# Nanobody substitutions against an HNH endonuclease signature motif containing protein

The target is the HNH endonuclease signature motif containing protein from Bacillaceae. Every structure and every binding effect described here is computed, not measured. Residues are numbered sequentially along each chain.

Target sequence: MKFYQLKRKKKKHKISEVERDRCKSYFYYGCAYCGLSEIDHFKVNNQKLHLDHVDPSGANDLSNNVPACKSCNSSKGTNSLYSWYLNKSFYRLERYDLLLKWLNEDYKIALE

Starting nanobody, the first baseline: EVQLVESGGGLVQPGGSLRLSCVGSGRLSRYFLLGWYRQAPGQEPEFLARIVVDGRTHYADSVKGRFTISRDLAKSTVYLQMDYLKPEDTAVYYCNAYNGLSGDVAWGQGTQVTVSS

Predicted complex (target, then binder):
Amino acid sequence: MKFYQLKRKKKKHKISEVERDRCKSYFYYGCAYCGLSEIDHFKVNNQKLHLDHVDPSGANDLSNNVPACKSCNSSKGTNSLYSWYLNKSFYRLERYDLLLKWLNEDYKIALE
Amino acid sequence: EVQLVESGGGLVQPGGSLRLSCVGSGRLSRYFLLGWYRQAPGQEPEFLARIVVDGRTHYADSVKGRFTISRDLAKSTVYLQMDYLKPEDTAVYYCNAYNGLSGDVAWGQGTQVTVSS
């Protein structure tokens, strides 16, 4: 009885490889911003797409992470999604809508 | 690793249609991304269409509205229906399968599509 107490959980959640893959699947295995496929990204950069924090100071979980190519990650930097994305030549309403659906609700589908 | 074999290519007149098939030697359900690319002589390979495990599809702008990707996982087959074909669609067409967890990618050997009057 005296050993039952609330254990503190880590404040930050590490995204599992399965969760990471489900996130990429949601975005068609492409960059969430420009649509560059992970296969094509690997040909150029010798790396898979990385999960990018949409808000650099935000949560360390799927609610704040999307797959991004190296170029978009560098270009966006610490800018807000709205101010950065709307000015890009590759901007598409469909992608922006998908980003918002993921960040607000659909990330929950990928949780283990 | 699955082996992929494309079929259904050929010579077709502008405005015509073709249906490509890609049969896998094993279960395609183990691959979370299935897709089609093409390569014309002297050009880089071009993404055309993809279908993810939950059935959603995505298309390149150059073929949106004219091409349709579909699959029949029970038959280990992915399809590309190509309508309103144009001479610039002339290329070798490849299917692929990708497993994002393992990093495994498989490519077919390709099927020639020629659109010519």

## Design 1: L33D with R50F

In the baseline, L33 (CDR1) lies against target Y29. R50 (CDR2) packs on target Y28 and its side chain hydrogen-bonds to that residue's backbone. What happens when L33 becomes an acid and R50 an aromatic ring?

Result: The design underperforms the baseline in silico by a wide margin, so the baseline stays. The model finds no reliable placement for the binder, leaving no new contacts to read. A likely factor is that a charged aspartate is a poor partner for the tyrosine that leucine covered, though the pair was only tested together.

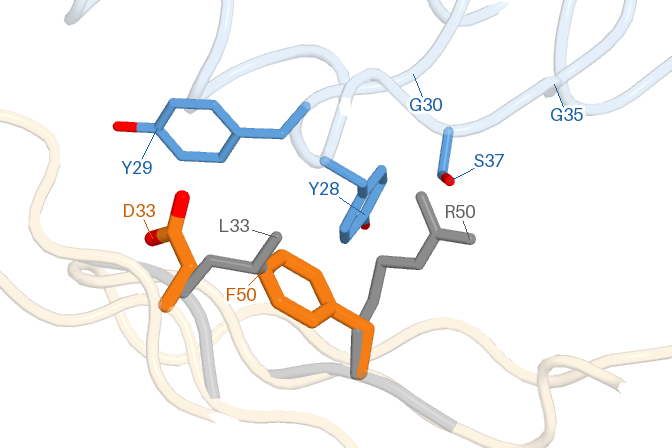
Close-up of L33D and R50F near target Y28 and Y29, with the old side chains in gray, the new ones in orange and the target's residues in blue. Each close-up shows one of several predicted models, with close polar atoms joined by dashes; the discussion ignores those that don't recur across predictions.

## Design 2: Y98A with L101E

Both positions are in CDR3. Y98 packs on target Y29, E38 and I39 and hydrogen-bonds to E38; L101 packs on target E17 and D21. Can the loop manage with a small side chain at 98 and an acid at 101?

Result: The predicted effect is strongly negative, and the baseline is kept. Again the modelled complex is too uncertain to give contacts. Alanine cannot supply the tyrosine's ring or hydroxyl, and E101 would probably be repelled by the acidic E17 and D21. Which change costs more is unknown.

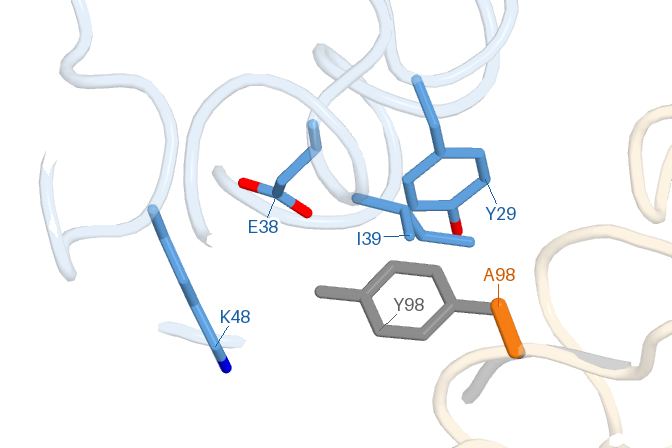
Close-up of Y98A near target Y29, E38, I39 and K48.

## Design 3: H58Q with D104E

H58 (CDR2) packs on target Y28. D104 (CDR3) has no steady contact with the target. Does it matter if histidine becomes glutamine and the aspartate becomes a slightly longer acid?

Result: This design is expected to enhance affinity by a large margin, and it becomes the new baseline. Q58 still packs on Y28, and E104 still has no steady contact. The listed contacts therefore don't explain the gain, and it can't be assigned to either substitution.

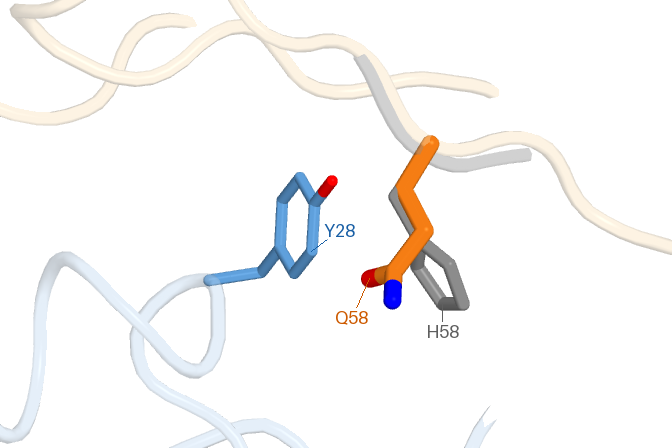
Close-up of H58Q beside target Y28.

## Design 4: L33W with R50K

L33 still packs on target Y29, and R50 still packs on Y28 and hydrogen-bonds to its backbone. Would a large aromatic ring at 33 and a different positive side chain at 50 serve as well?

Result: The modelled interaction gets much weaker, so the baseline from design 3 stands. The binder has no dependable placement. Tryptophan may simply be too bulky for the space leucine fills, but R50K changed at the same time and could share the blame.

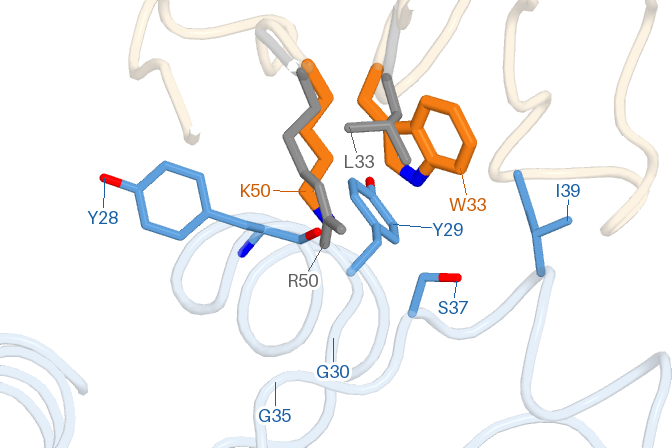
Close-up of L33W and R50K near target Y28, Y29 and I39.

## Design 5: F32N with L33V

These neighbors are in CDR1. F32 packs on target D21 and Y29, and L33 packs on Y29. What if the ring gives way to a small polar group and the leucine is trimmed to valine?

Result: The design is expected to reduce affinity, though less drastically than designs 1, 2 and 4, and it is not carried forward. N32 gains a hydrogen bond to Y29 and still packs on it, but loses D21. V33 keeps its Y29 contact, while the unchanged V52 loses its own. Less hydrophobic surface around Y29 probably outweighs the added hydrogen bond.

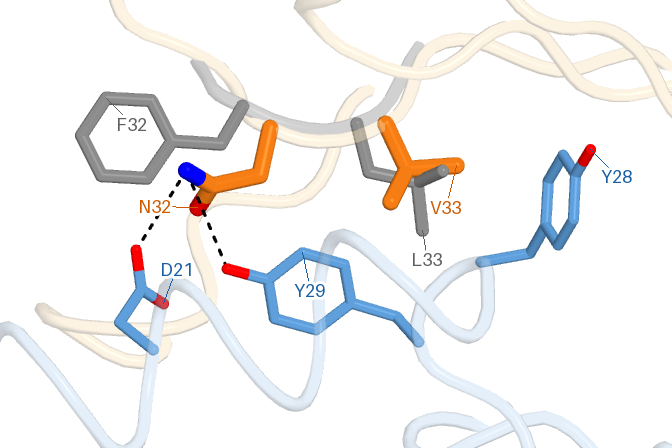
Close-up of F32N and L33V near target D21, Y28 and Y29.

## Design 6: R50N with G103S

R50 holds target Y28 by packing and by a hydrogen bond to its backbone. G103 (CDR3) makes only marginal contact with target K48. What follows from shortening the first side chain and giving the second a hydroxyl?

Result: The design outperforms the baseline in silico and replaces it. N50 now only grazes Y28, and V52 loses its contact with Y29. In exchange, S103 hydrogen-bonds to K48. That new polar contact may offset the losses, but the two substitutions were never separated.

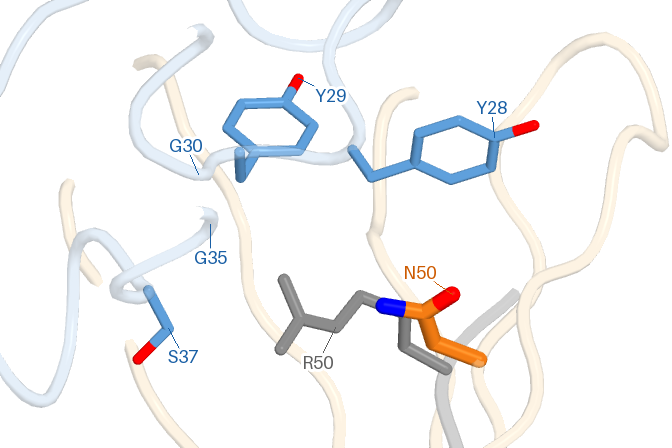
Close-up of R50N near target Y28, Y29 and S37.

## Design 7: V52K with S103E

In the new baseline, V52 (CDR2) packs on target Y28, and S103 hydrogen-bonds to target K48. Can a lysine replace the valine while an acid faces K48?

Result: The predicted effect is strongly negative, and the baseline is unchanged. No trustworthy arrangement emerges. E103 has the opposite charge to K48, so attraction there was plausible but evidently not enough. Lysine's charge may suit the spot beside Y28 less well than valine's greasy surface, though the pair leaves this open.

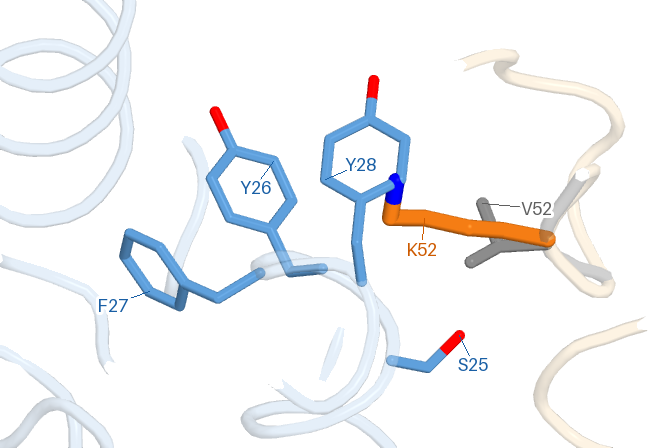
Close-up of V52K near target S25, Y26, F27 and Y28.

## Design 8: N96I with L101K

N96 (CDR3) sits at the edge of target I39 with little contact. L101 packs on target E17 and D21, both acidic. Do a hydrophobic residue at 96 and a positive charge at 101 fit this surface?

Result: The design falls far below the baseline in silico and is dropped. I96 touches I39 no more than asparagine did. K101 loses E17 and makes only faint contact with D21 and K48. Elsewhere, Y37 gains hydrogen bonds to S37 and D40, while S103 swaps its K48 hydrogen bond for packing on F42. Opposite charge seems not to make up for the lost leucine packing.

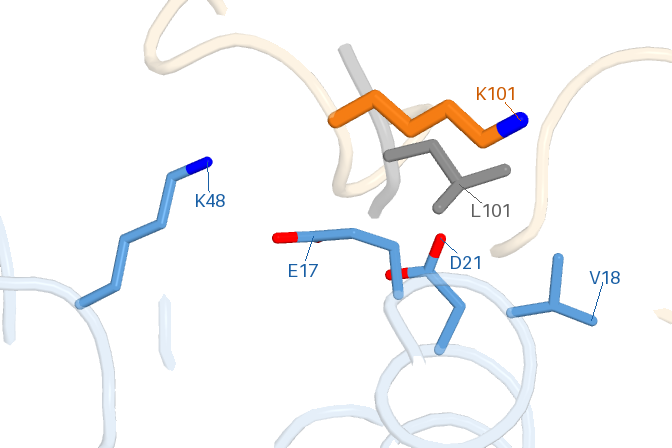
Close-up of L101K near target E17, V18, D21 and K48.

## Design 9: L33D with L101D

L33 packs on target Y29, and L101 on target E17 and D21. What becomes of the interface when both leucines turn into aspartates?

Result: A large loss of affinity is expected, and the baseline remains. The model cannot place the binder with confidence. Two hydrophobic contacts are replaced by charge, and D101 would probably be repelled by the acids it faces.

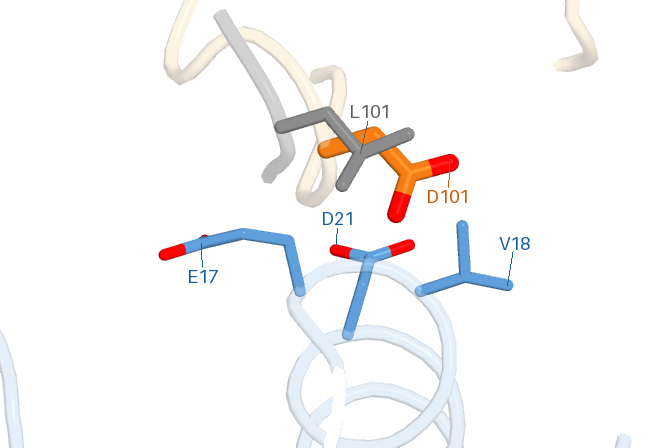
Close-up of L101D near target E17, V18 and D21.

## Design 10: Y98L with L101I

Y98 packs on target Y29, E38 and I39 and hydrogen-bonds to E38; L101 packs on E17 and D21. Is it enough to keep both positions hydrophobic?

Result: The modelled interaction gets much weaker, so the baseline holds. L98 keeps only Y29, and I101 keeps only D21. The backbone hydrogen bond from G100 to K48 disappears, although Y37 gains hydrogen bonds to S37 and D40. Leucine has no hydroxyl with which to reach E38, which may be part of the cost.

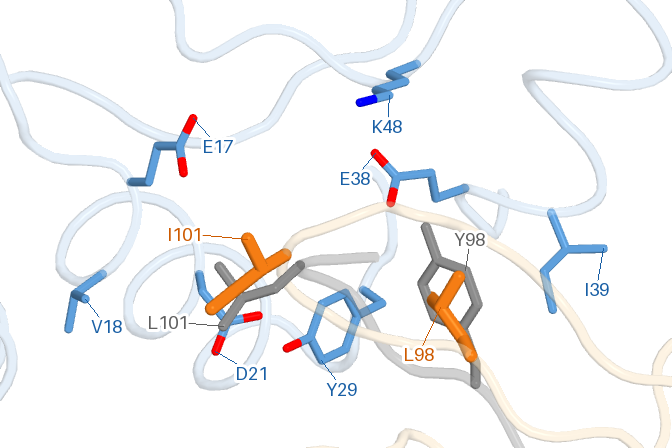
Close-up of Y98L and L101I near target E17, D21, Y29, E38, I39 and K48.

## Design 11: N50R with V52I

N50 only grazes target Y28, while V52 packs on it. This design restores the original arginine at 50 and makes residue 52 slightly larger. Does Y28 gain a better grip?

Result: The design underperforms the baseline, and is set aside. R50 packs on Y28 again and I52 keeps its contact, yet the unchanged R56 loses its hydrogen bonds to the backbone of S25 and to Y28. Those losses plausibly outweigh the extra packing.

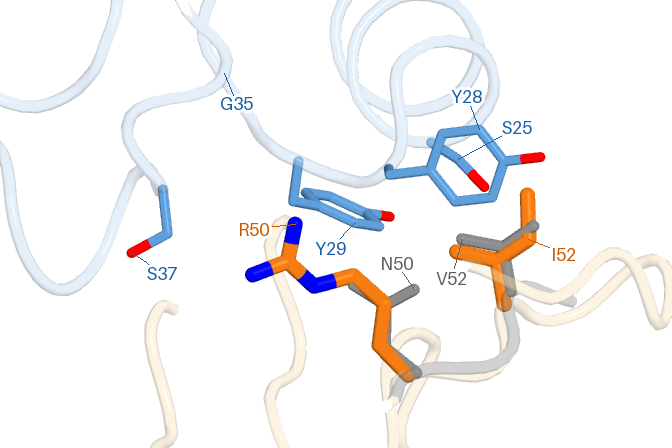
Close-up of N50R and V52I near target S25, Y28, Y29 and S37.

## Design 12: R56I with T57R

R56 (CDR2) packs on target Y26 and Y28, and its side chain hydrogen-bonds to Y28 and to the backbone of S25 and Y26. T57 hardly meets Y28. What if the arginine moves, in effect, one position along, with isoleucine in its place?

Result: The predicted effect is strongly negative, and the baseline is retained. There is no reliable placement to inspect. Isoleucine's side chain cannot form hydrogen bonds, so R56's whole polar network would go, and R57 evidently does not rescue the design.

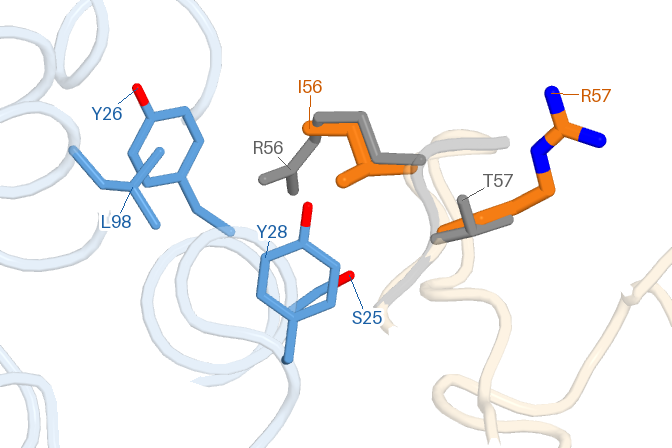
Close-up of R56I and T57R near target S25, Y26, Y28 and L98.

## Design 13: T57V with Y98T

T57 has only a slight contact with target Y28. Y98 packs on target Y29, E38 and I39 and hydrogen-bonds to E38. Can threonine, which keeps a hydroxyl but has no ring, stand in for tyrosine while T57 becomes valine?

Result: The design is expected to reduce affinity greatly, and the baseline persists. The computed pose is not dependable. Losing the aromatic ring is the likelier problem, since T57 contributes so little contact, but this design alone cannot prove it.

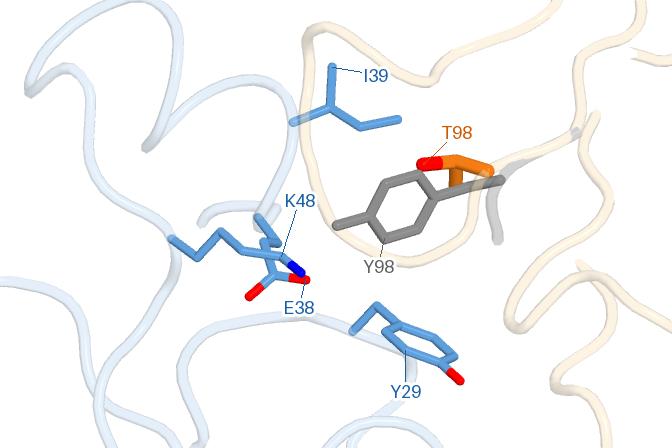
Close-up of Y98T near target Y29, E38, I39 and K48.

## Design 14: T57V with G100Y

T57V returns with a different partner. G100 (CDR3) hydrogen-bonds to target K48 through its backbone. What does a large aromatic side chain add there?

Result: The predicted effect is negative, though not among the largest losses, and the baseline stays. Y100 keeps the backbone hydrogen bond, adds one to E17, and packs on R20, D21, K24, Y29, E38 and K48. Y37 and N50 gain contacts too, while V57 still only brushes Y28. The contacts alone would suggest a gain, so they don't explain the result. One possibility is that fitting so large a group in place of glycine strains the loop.

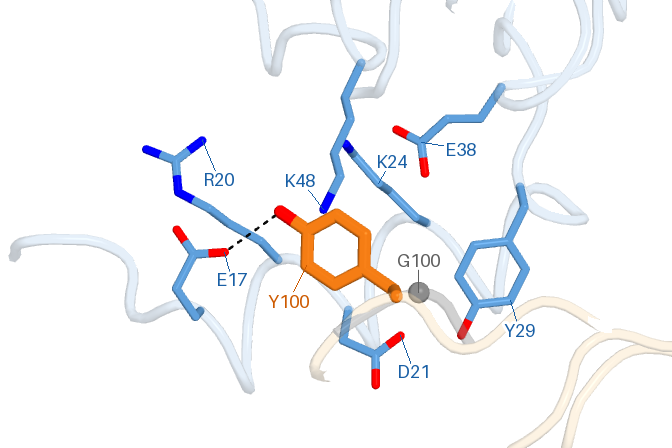
Close-up of G100Y near target E17, R20, D21, K24, Y29, E38 and K48.

## Design 15: N50K with R56N

N50 barely meets target Y28. R56 packs on Y26 and Y28 and hydrogen-bonds to Y28 and to the backbone of S25 and Y26. Can a positive charge at 50 compensate for a shorter, neutral side chain at 56?

Result: The design trails the baseline by a large margin in silico and goes no further. The model offers no confident contacts. Asparagine is polar but shorter than arginine and uncharged, so it probably cannot cover the same set of partners.

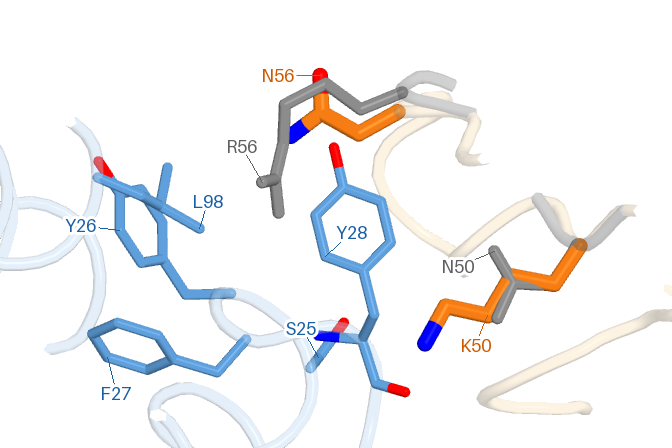
Close-up of N50K and R56N near target S25, Y26, Y28 and L98.

## Design 16: Y98E with L101F

Y98 packs on target Y29, E38 and I39 and hydrogen-bonds to E38, while L101 packs on E17 and D21. What if the ring is moved, in effect, from 98 to 101, leaving an acid behind?

Result: The modelled interaction gets much weaker, and the baseline is not replaced. No settled placement is found. E98 would probably be repelled by E38, and F101 does not make up for it.

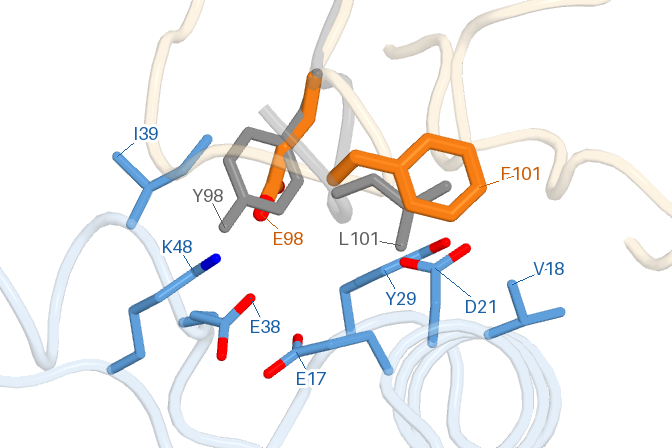
Close-up of Y98E and L101F near target E17, D21, Y29, E38, I39 and K48.

## The overall best design

The best design is the one from design 6. It carries H58Q, D104E, R50N and G103S, and it is predicted to bind far better than the starting nanobody.

Final sequence: EVQLVESGGGLVQPGGSLRLSCVGSGRLSRYFLLGWYRQAPGQEPEFLANIVVDGRTQYADSVKGRFTISRDLAKSTVYLQMDYLKPEDTAVYYCNAYNGLSSEVAWGQGTQVTVSS

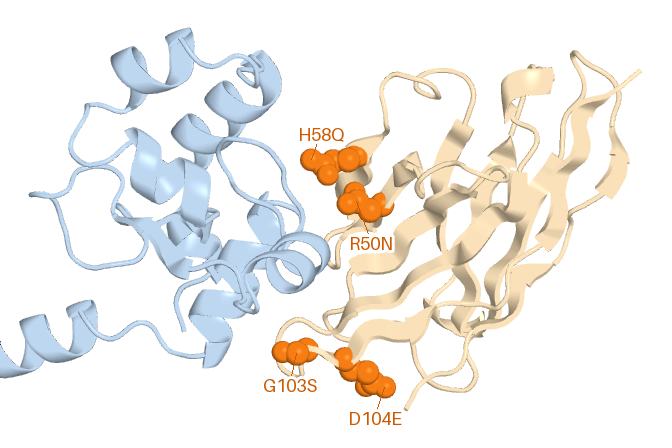
The whole final complex, with the target in pale blue, the binder in pale orange and the side chains that differ from the start as orange spheres.

## What this target wants from a binder

The predictions favor a hydrophobic and aromatic core around target Y28 and Y29, edged with well-placed polar contacts.

At 98, keep tyrosine: alanine, leucine, threonine and glutamate all come out far worse, each alongside another substitution. At 101, keep leucine: acids, lysine, isoleucine and phenylalanine all fare badly, also in pairs. Acidic E17 and D21 make a negative charge there especially doubtful, yet a positive one does not help either.

At 33, leucine is favored over aspartate, tryptophan and valine. At 52, valine is the safe choice, since lysine and isoleucine both appear in weaker designs. At 56, arginine looks hard to replace, because it combines packing with several hydrogen bonds.

Position 50 is more tolerant: asparagine appears in the best design despite touching little. Serine at 103 offers a hydrogen bond to K48, and glutamine at 58 keeps the packing on Y28, but both arrived with partners, so their separate value is unproven. D61, which forms a salt bridge with target R92, was never varied, and keeping it is prudent.

Avoid acids facing E17, D21 or E38, and charge in place of the hydrophobic residues that cover Y28 and Y29. Do not rely on contact number alone: G100Y adds many contacts within a design that is still predicted to be weaker.